# Substitution analysis of a nanobody against a DUF2267 domain-containing protein

The target is a DUF2267 domain-containing protein from Alphaproteobacteria.

Target sequence: MASTGLDVWDKTIQTTNAWLMDVMEETGADRRLAWHALGAVLRTMRDRIPAELAAHLGAQLPLLVRGAFYDQHRPSRRPEDYRSLGEFQERVAAQMRDAKPVDTRLAILGVFQTLERHVEPGQLDKVVDALPFEVRALWPSRADGDRETARGEATRGV

Starting nanobody, numbered sequentially along the chain: QWQLVESGGGLVQAGGSLRLSCTASGFSLGELATGWYRQTAGNEREWVAFIVVDGETHYADSVKGRFTISRDNAKNTVYLQMNSLKPEDTAVYYCATGIFIDRLLSIYWGQGTPVTVSS

Predicted starting complex, target first:
């Protein structure tokens, strides 16, 4: 291995396992469920956001994760127009074929947390801004309470 | 029981062609990535090509333009079409796939199929 220099397989396997462990840690899912959740959430996001943002997000994914992200992609189609959290959850669940989670919402939150750890924050912010309001509200960085709480406490009388 | 079985190797003249096949049983090749490595005596295995779940293909520089990887999900099989073969392509060719086993994601290897290219 070291004598050959780069091994594309070993690198992408290690990187992908790091992402899967993050999803498993957040959800309690086994590794297969975590893989299906990661792919399903990413593809559901891919289909909603503008193609340029999807391409930029895809460029930051580990090679295997990027493969799942682009699986079944139809690049000439208009973005989907779902708006509610329920619609988002239904699309995620439909793509989690034989490994449907006990709690689809928890799987979504675990994937969002994982993306926040690994994707460049500025690019991720653009992707999240392109999602419907109810979906944006699930993102850990967008849980509004800490921003409002910090502002309220800062103005308390310092 | 999980198996990866390679076939299609053999002796061929330089400039000739071979098609290698890799068939899985007990699990599906279509969830992750599958590819080919090769190994000559006394050396480490060298990456050759792989195909990702979305169908995107990747090749080592030494085989680009001569080798083509493809997948048939209905047969649970990945192929390596090797054209314009050179003596330096002589090696044992191994199929490798990413799969989930008791560990997280791991590489599962076939037993290999020898290819000899005579000058």
């Amino acid at each position: 291995m070291a004598s050959t220099g780069l091994d594309v397989w070993d690198k992408t396997i290690q990187t992908t396992n790091a992402w899967l462990m993050d999803v498993m840690e957040e959800t309690g899912a086994d590794r297969r469920l975590a893989w299906h959740a990661l792919g399903a959430v990413l593809r559901t996001m891919r289909d909603r956001i503008p193609a340029e943002l999807a391409a930029h997000l895809g460029a930051q994914l580990p090679l295997l994760v990027r493969g799942a992200f682009y699986d079944q992609h139809r690049p000439s189609r208009r973005p989907e127009d779902y708006r509610s959290l329920g619609e988002f959850q239904e699309r995620v669940a439909a793509q989690m074929r034989d490994a449907k989670p006990v709690d689809t919402r928890l799987a979504i939150l675990g994937v969002f947390q994982t993306l926040e750890r690994h994707v460049e924050p500025g690019q991720l912010d653009k992707v999240v801004d392109a999602l419907p309001f109810e979906v944006r509200a699930l993102w850990p960085s967008r849980a509004d309470g800490d921003r409002e709480t910090a502002r309220g406490e800062a103005t308390r009388g310092v | 029981q999980w198996q990866l079985v390679e076939s299609g190797g053999g002796l061929v003249q330089a400039g000739g062609s071979l098609r290698l096949s890799c068939t899985a049983s007990g699990f599906s090749l279509g969830e992750l990535a599958t590819g080919w490595y090769r190994q000559t005596a006394g050396n480490e295995r060298e990456w050759v090509a792989f195909i990702v779940v979305d169908g995107e293909t990747h090749y080592a520089d030494s085989v680009k333009g001569r080798f083509t990887i493809s997948r048939d999900n209905a047969k649970n099989t990945v192929y390596l079409q090797m054209n314009s073969l050179k003596p330096e392509d002589t090696a044992v060719y191994y199929c490798a796939t990413g799969i989930f086993i008791d560990r997280l994601l791991s590489i599962y290897w076939g037993q290999g199929t020898p290819v000899t290219v005579s000058s």

All structures and binding effects described here are computational predictions that await experimental testing.

## 1. Mutant A33S/G35L

The double substitution A33S/G35L in CDR1 ranks far lower than the starting design, which remains the parent. Binder Ala33 lies against target Trp9 and Gly35 grazes it, whereas the mutant cannot be placed reliably on the target. Added polarity or bulk beside the indole may be responsible, but the two effects are not separated.

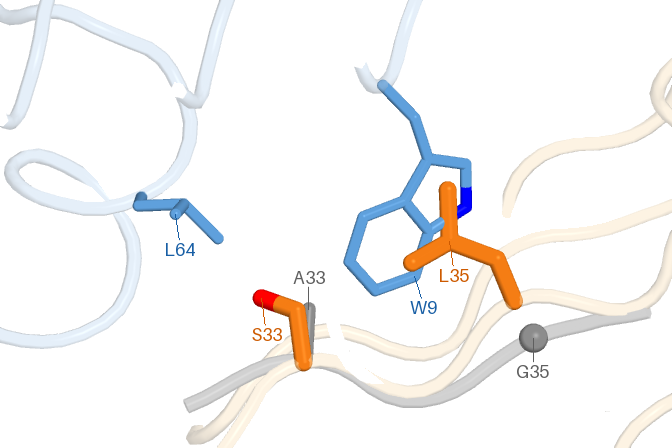
A33S and G35L are overlaid on the parent's pose, with old side chains in gray, new ones in orange, and target Trp9 and Leu64 in blue. Only one of the repeated predictions is pictured each time, with dashes for its possible hydrogen bonds; the discussion ignores those that don't recur across predictions.

## 2. Mutant E31T

E31T, in CDR1, is predicted to bind more weakly and is not kept. The parent's Glu31 forms a salt bridge with target Arg32, while the mutant has no well-defined binding mode. Threonine is shorter and uncharged, so loss of the ion pair is a plausible cause.

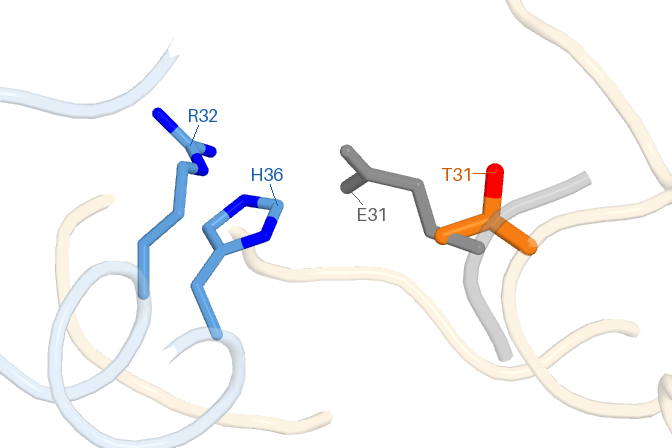
E31T is shown with target Arg32 and His36.

## 3. Mutant R103D

With R103D in CDR3, the design ranks higher and becomes the parent. Binder Asp103 retains the backbone hydrogen bond that arginine makes to target Arg31, adds a hydrogen bond to that residue's main chain, and rests against target Asp30 and Arg31. Binder Val52 also gains contact with target Leu63. These gains, perhaps helped by removing a positive charge near Arg31, appear to outweigh any repulsion from Asp30.

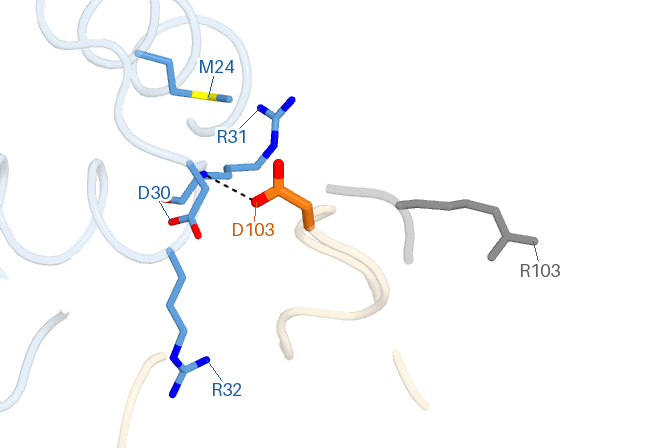
R103D is shown near target Asp30, Arg31 and Arg32, with the old binder overlaid on the new pose.

## 4. Mutant D54I

The CDR2 substitution D54I ranks far worse and is discarded. The parent's Asp54 sits against target Gly67, Tyr70 and Asp71, but isoleucine makes no persistent contact with the target. A branched hydrophobic side chain may be a poor fit for this site or for the local loop conformation.

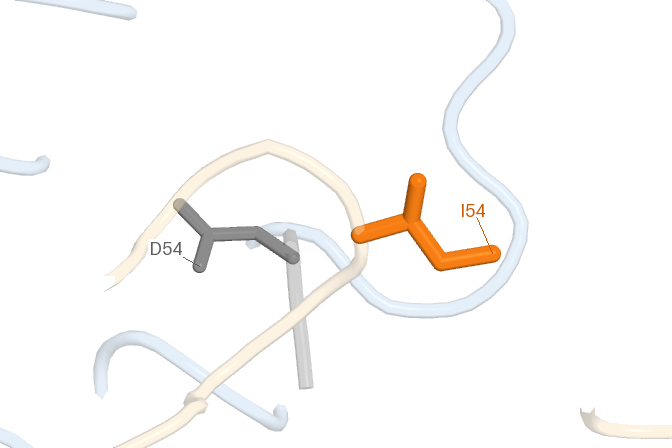
D54I is shown with the old binder overlaid on the new pose and no target residue close enough to draw.

## 5. Mutant F100P

Much weaker binding is predicted for F100P in CDR3, so phenylalanine stays. The parent's Phe100 contacts target Leu20, Arg31, Arg32 and Trp35, whereas the mutant's placement is uncertain. Proline removes a broad aromatic surface and constrains the backbone, either of which could undermine this part of the interface.

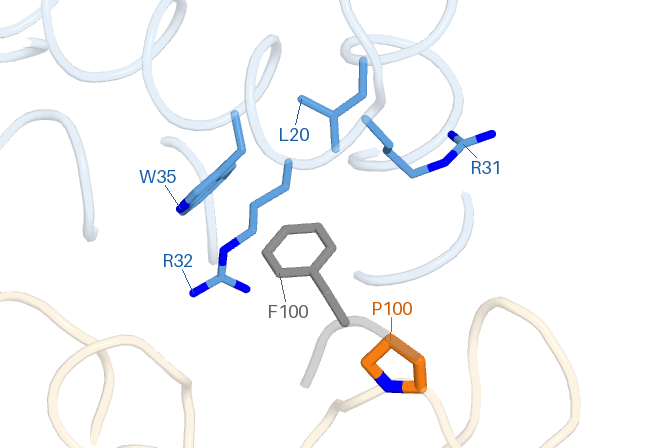
F100P is overlaid on the parent's pose among target Leu20, Arg31, Arg32 and Trp35.

## 6. Mutant D54L

D54L ranks far lower than the parent and is not carried forward. Binder Asp54 meets target Gly67, Tyr70 and Asp71, but with leucine no dependable complex emerges. Unlike isoleucine, leucine does not branch at the β-carbon, so the shared problem may be loss of the carboxylate.

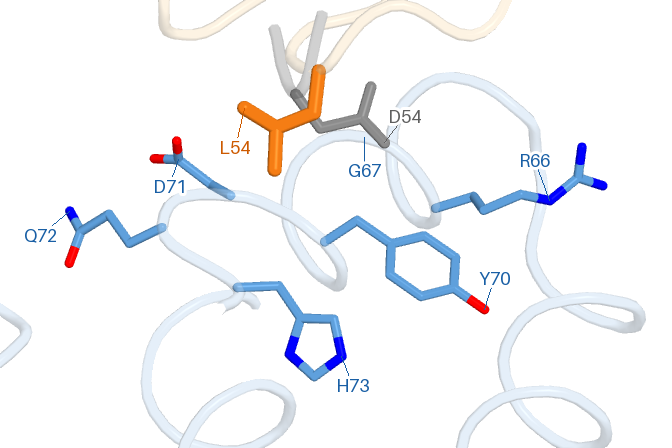
D54L is shown with target residues including Gly67, Tyr70 and Asp71.

## 7. Mutant F50W

F50W in CDR2 leaves the ranking about the same, and the parent keeps Phe50. Both rings contact target Val8, Trp9 and Leu63. This hydrophobic patch seems to accommodate the larger indole without offering it any new partner.

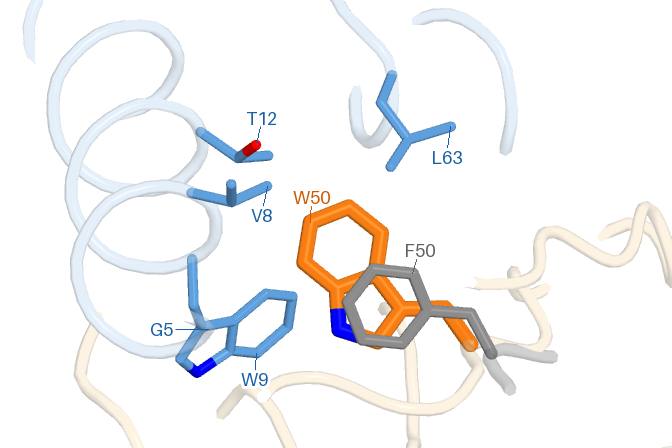
F50W is shown beside target Val8, Trp9 and Leu63.

## 8. Mutant V53R

The CDR2 mutant V53R is predicted to bind more tightly and becomes the parent. Binder Val53 touches target Gly67 and Asp71; arginine keeps both contacts, reaches target Ala68 and forms a salt bridge with Asp71. The ion pair probably helps offset the nearby positive charge of target Arg43 and the lost contact between binder framework residue Tyr37 and target Trp9.

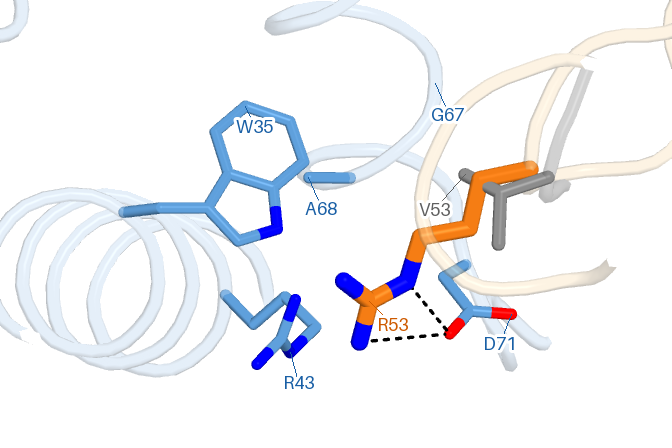
V53R is shown with target Arg43, Gly67, Ala68 and Asp71.

## 9. Mutant D54E

D54E ranks lower, and aspartate is retained. Binder Glu54 preserves the contacts with target Gly67 and Tyr70 and extends to Asp71. Binder Tyr37 also regains packing with target Trp9 and adds hydrogen bonds to it and to the backbone of target Gly5. These added contacts do not explain the decline, although the milder penalty than for isoleucine or leucine suggests that the carboxylate matters.

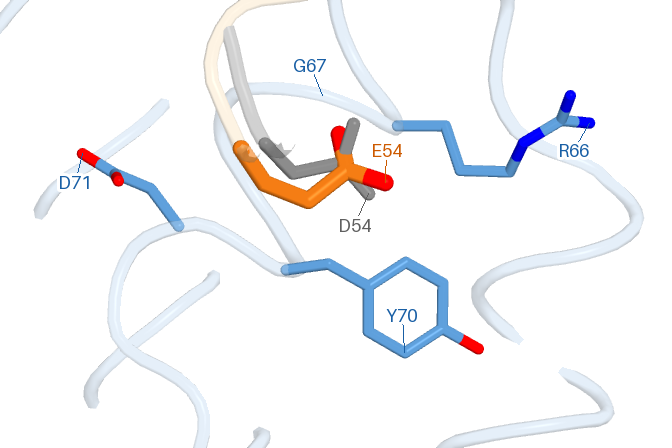
D54E is shown with target Arg66, Gly67, Tyr70 and Asp71.

## 10. Mutant L105N

The CDR3 mutant L105N is predicted to bind much more weakly and is dropped. The parent's Leu105 lies on a target helix at Ile13 and Thr16, while the mutant cannot be positioned with confidence. A polar amide is probably a poor replacement for leucine against this partly nonpolar surface.

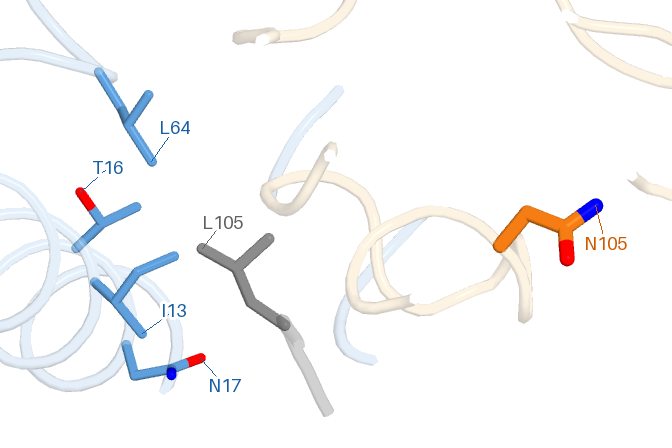
L105N is overlaid on the parent's pose near target Ile13, Thr16 and Asn17.

## 11. Mutant E31R

The charge reversal E31R ranks worse, leaving the parent unchanged. Binder Glu31 forms a salt bridge with target Arg32 and engages target Trp35 through packing and a hydrogen bond. Arginine only brushes target Trp35 and His36, although binder Tyr37 recovers contact with target Trp9. Together with E31T, this suggests a preference for an acidic residue here.

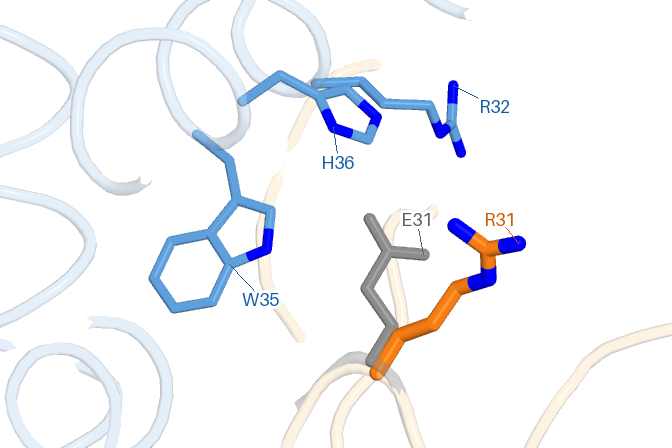
E31R is shown with target Arg32, Trp35 and His36.

## 12. Mutant D54T

D54T ranks far lower and is set aside. The parent's Asp54 contacts target Gly67 and Tyr70, whereas the mutant has no reliable docked arrangement. Being small and polar is apparently not enough to replace aspartate.

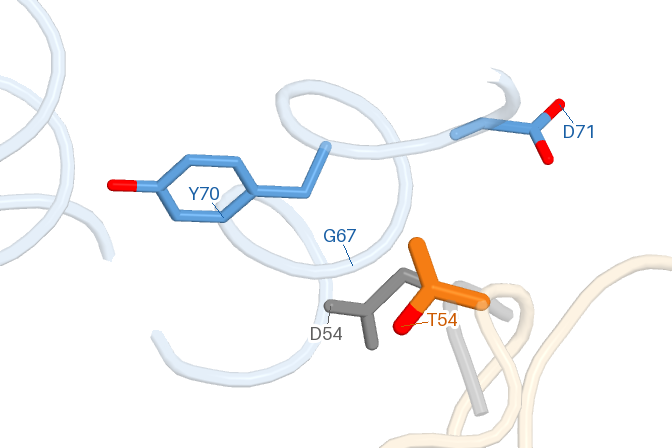
D54T is shown with target Gly67, Tyr70 and Asp71.

## 13. Mutant F50Y

Predicted binding is essentially unchanged by F50Y, which is not adopted. Binder Phe50 contacts target Val8, Trp9 and Leu63, and tyrosine keeps only Leu63. Binder Tyr37 regains contact with target Trp9, which may compensate. All three aromatic residues tested at this position seem acceptable.

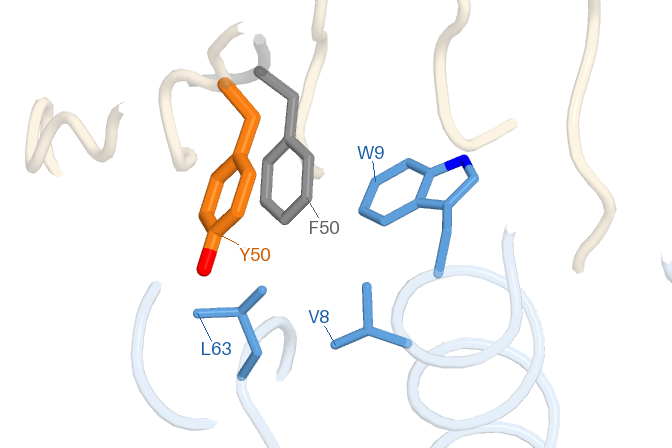
F50Y is shown beside target Val8, Trp9 and Leu63.

## 14. Mutant R53I

R53I is predicted to bind more weakly, so arginine stays. Isoleucine still touches target Gly67 and Asp71 but loses the Ala68 contact and the salt bridge to Asp71. Binder Glu31 also loses its packing against target Trp35. Valine and isoleucine both rank below arginine, supporting a role for its reach and charge.

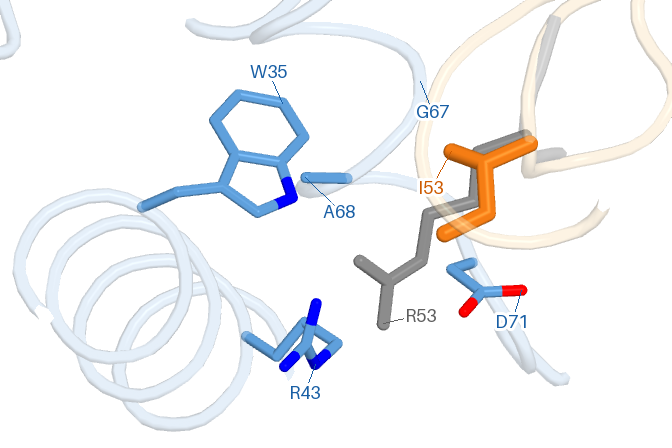
R53I is shown with target Arg43, Gly67, Ala68 and Asp71.

## 15. Mutant G98A

G98A in CDR3 ranks better and is carried forward. Glycine and alanine both make only marginal contact with target Trp9, so the local contacts do not explain the gain. Elsewhere, binder Tyr37 and Trp47 gain packing with target Trp9 and Asp7, respectively, and binder Asp54 forms a main-chain hydrogen bond with the backbone of target Gly67. Packing is lost between binder Glu31 and target Trp35, and between binder Val52 and target Leu63. Alanine may act indirectly by stiffening the base of CDR3.

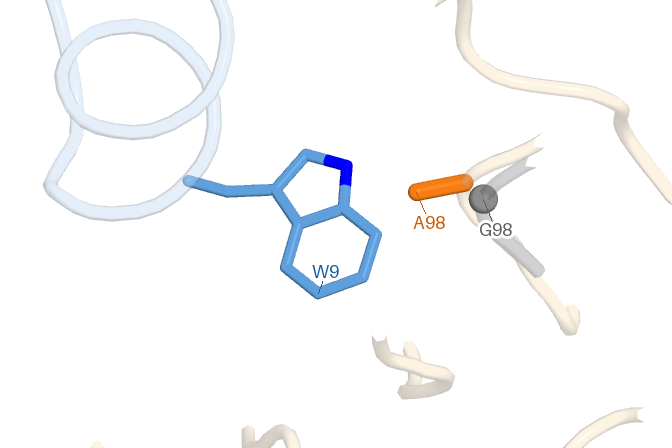
G98A is shown beside target Trp9.

## 16. Mutant D54T in the Ala98 background

In the parent carrying Ala98, D54T ranks far worse and is rejected. Binder Thr54 keeps contact with target Gly67 and Tyr70 and adds Asp71, but the main-chain hydrogen bond to Gly67 disappears. Binder Arg53 loses contact with target Gly67 and Ala68, and binder Tyr37 loses packing with target Asp7. Aspartate may therefore help hold CDR2 in a shape that also positions its neighbor.

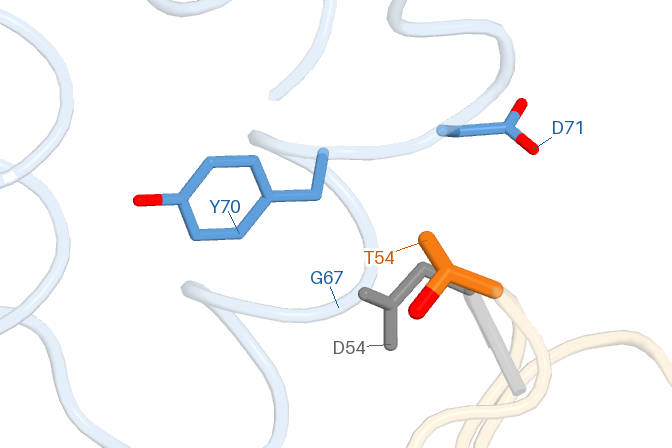
D54T is shown near target Gly67, Tyr70 and Asp71.

## 17. Mutant T34S/V52I

Combining T34S in CDR1 with V52I in CDR2 gives a mutant that ranks higher and becomes the parent. Before and after, binder residue 34 grazes target Trp9 and binder residue 52 rests against target Gly67. Binder Ala96 gains contact with Trp9 as Ala33 loses it, and binder Asp54 loses its main-chain hydrogen bond to Gly67. These shifts offer no clear explanation, and neither substitution can be credited alone.

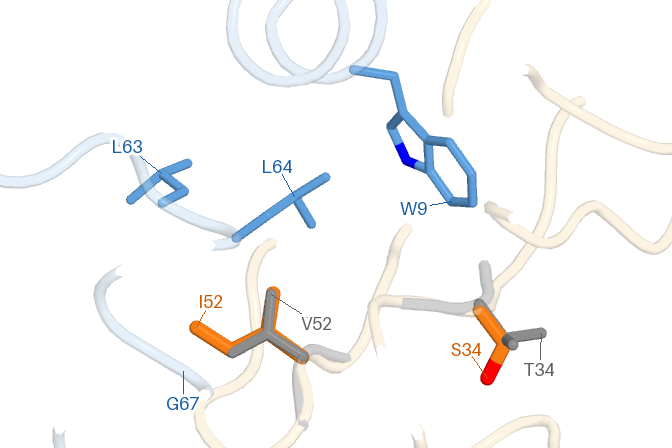
T34S and V52I are shown with target Trp9, Leu63, Leu64 and Gly67.

## 18. Mutant D103A/L105Y

The CDR3 double mutant D103A/L105Y is predicted to bind far more weakly, and the parent stands. Binder Ala103 keeps its backbone hydrogen bond to target Arg31 but loses aspartate's other interactions with Asp30 and Arg31. Binder Tyr105 lies against target Asn17, giving up leucine's contacts with Ile13 and Thr16 and its backbone hydrogen bond to Asn17. A new contact between binder Ile52 and target Leu63 does not appear to compensate. Either substitution, or both, could account for the decline.

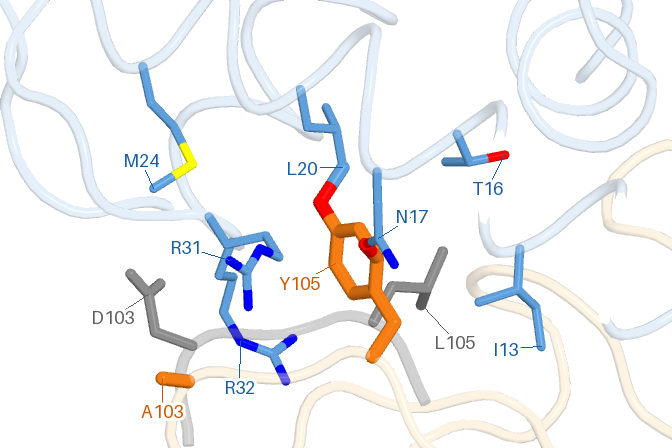
D103A and L105Y are shown with target residues including Ile13, Thr16, Asn17 and Arg31.

## Final design and interface preferences

The best design is mutant 17, which carries T34S, V52I, V53R, G98A and R103D. It ranks far higher than the starting nanobody, and its interface is predicted with confidence.

Final sequence: QWQLVESGGGLVQAGGSLRLSCTASGFSLGELASGWYRQTAGNEREWVAFIIRDGETHYADSVKGRFTISRDNAKNTVYLQMNSLKPEDTAVYYCATAIFIDDLLSIYWGQGTPVTVSS

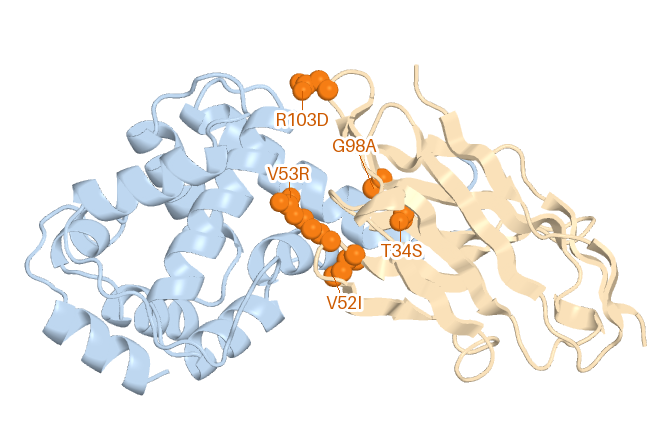
The final complex is shown with the target in pale blue, the binder in pale orange, and side chains that differ from the start as orange spheres.

The predictions favor hydrophobic coverage of the target's helices. Binder Phe100 covers target Leu20, Arg31, Arg32 and Trp35, and binder Leu105 covers target Ile13 and Thr16. At binder position 50, near target Val8, Trp9 and Leu63, phenylalanine, tyrosine and tryptophan rank alike. Binder Tyr37, Trp47, Ala96 and Ile107 also surround target Trp9, although their contributions are untested. Nearby, alanine is preferred to glycine at binder position 98, while Ser34 and Ile52 are supported only as a pair.

Among charged positions, the predictions favor binder Arg53 opposite target Asp71, binder Asp54 against target Gly67 and Tyr70, and binder Asp103 at the backbone of target Arg31. Glutamate is the best residue tested at binder position 31, though the final model shows it against target Trp35 without the earlier salt bridge.

The predicted changes to avoid in the binder are uncharged replacements for Asp54 (even glutamate carries a cost), proline at 100, asparagine at 105, threonine or arginine at 31, and branched aliphatic residues at 53. The combinations A33S/G35L and D103A/L105Y are also strongly disfavored.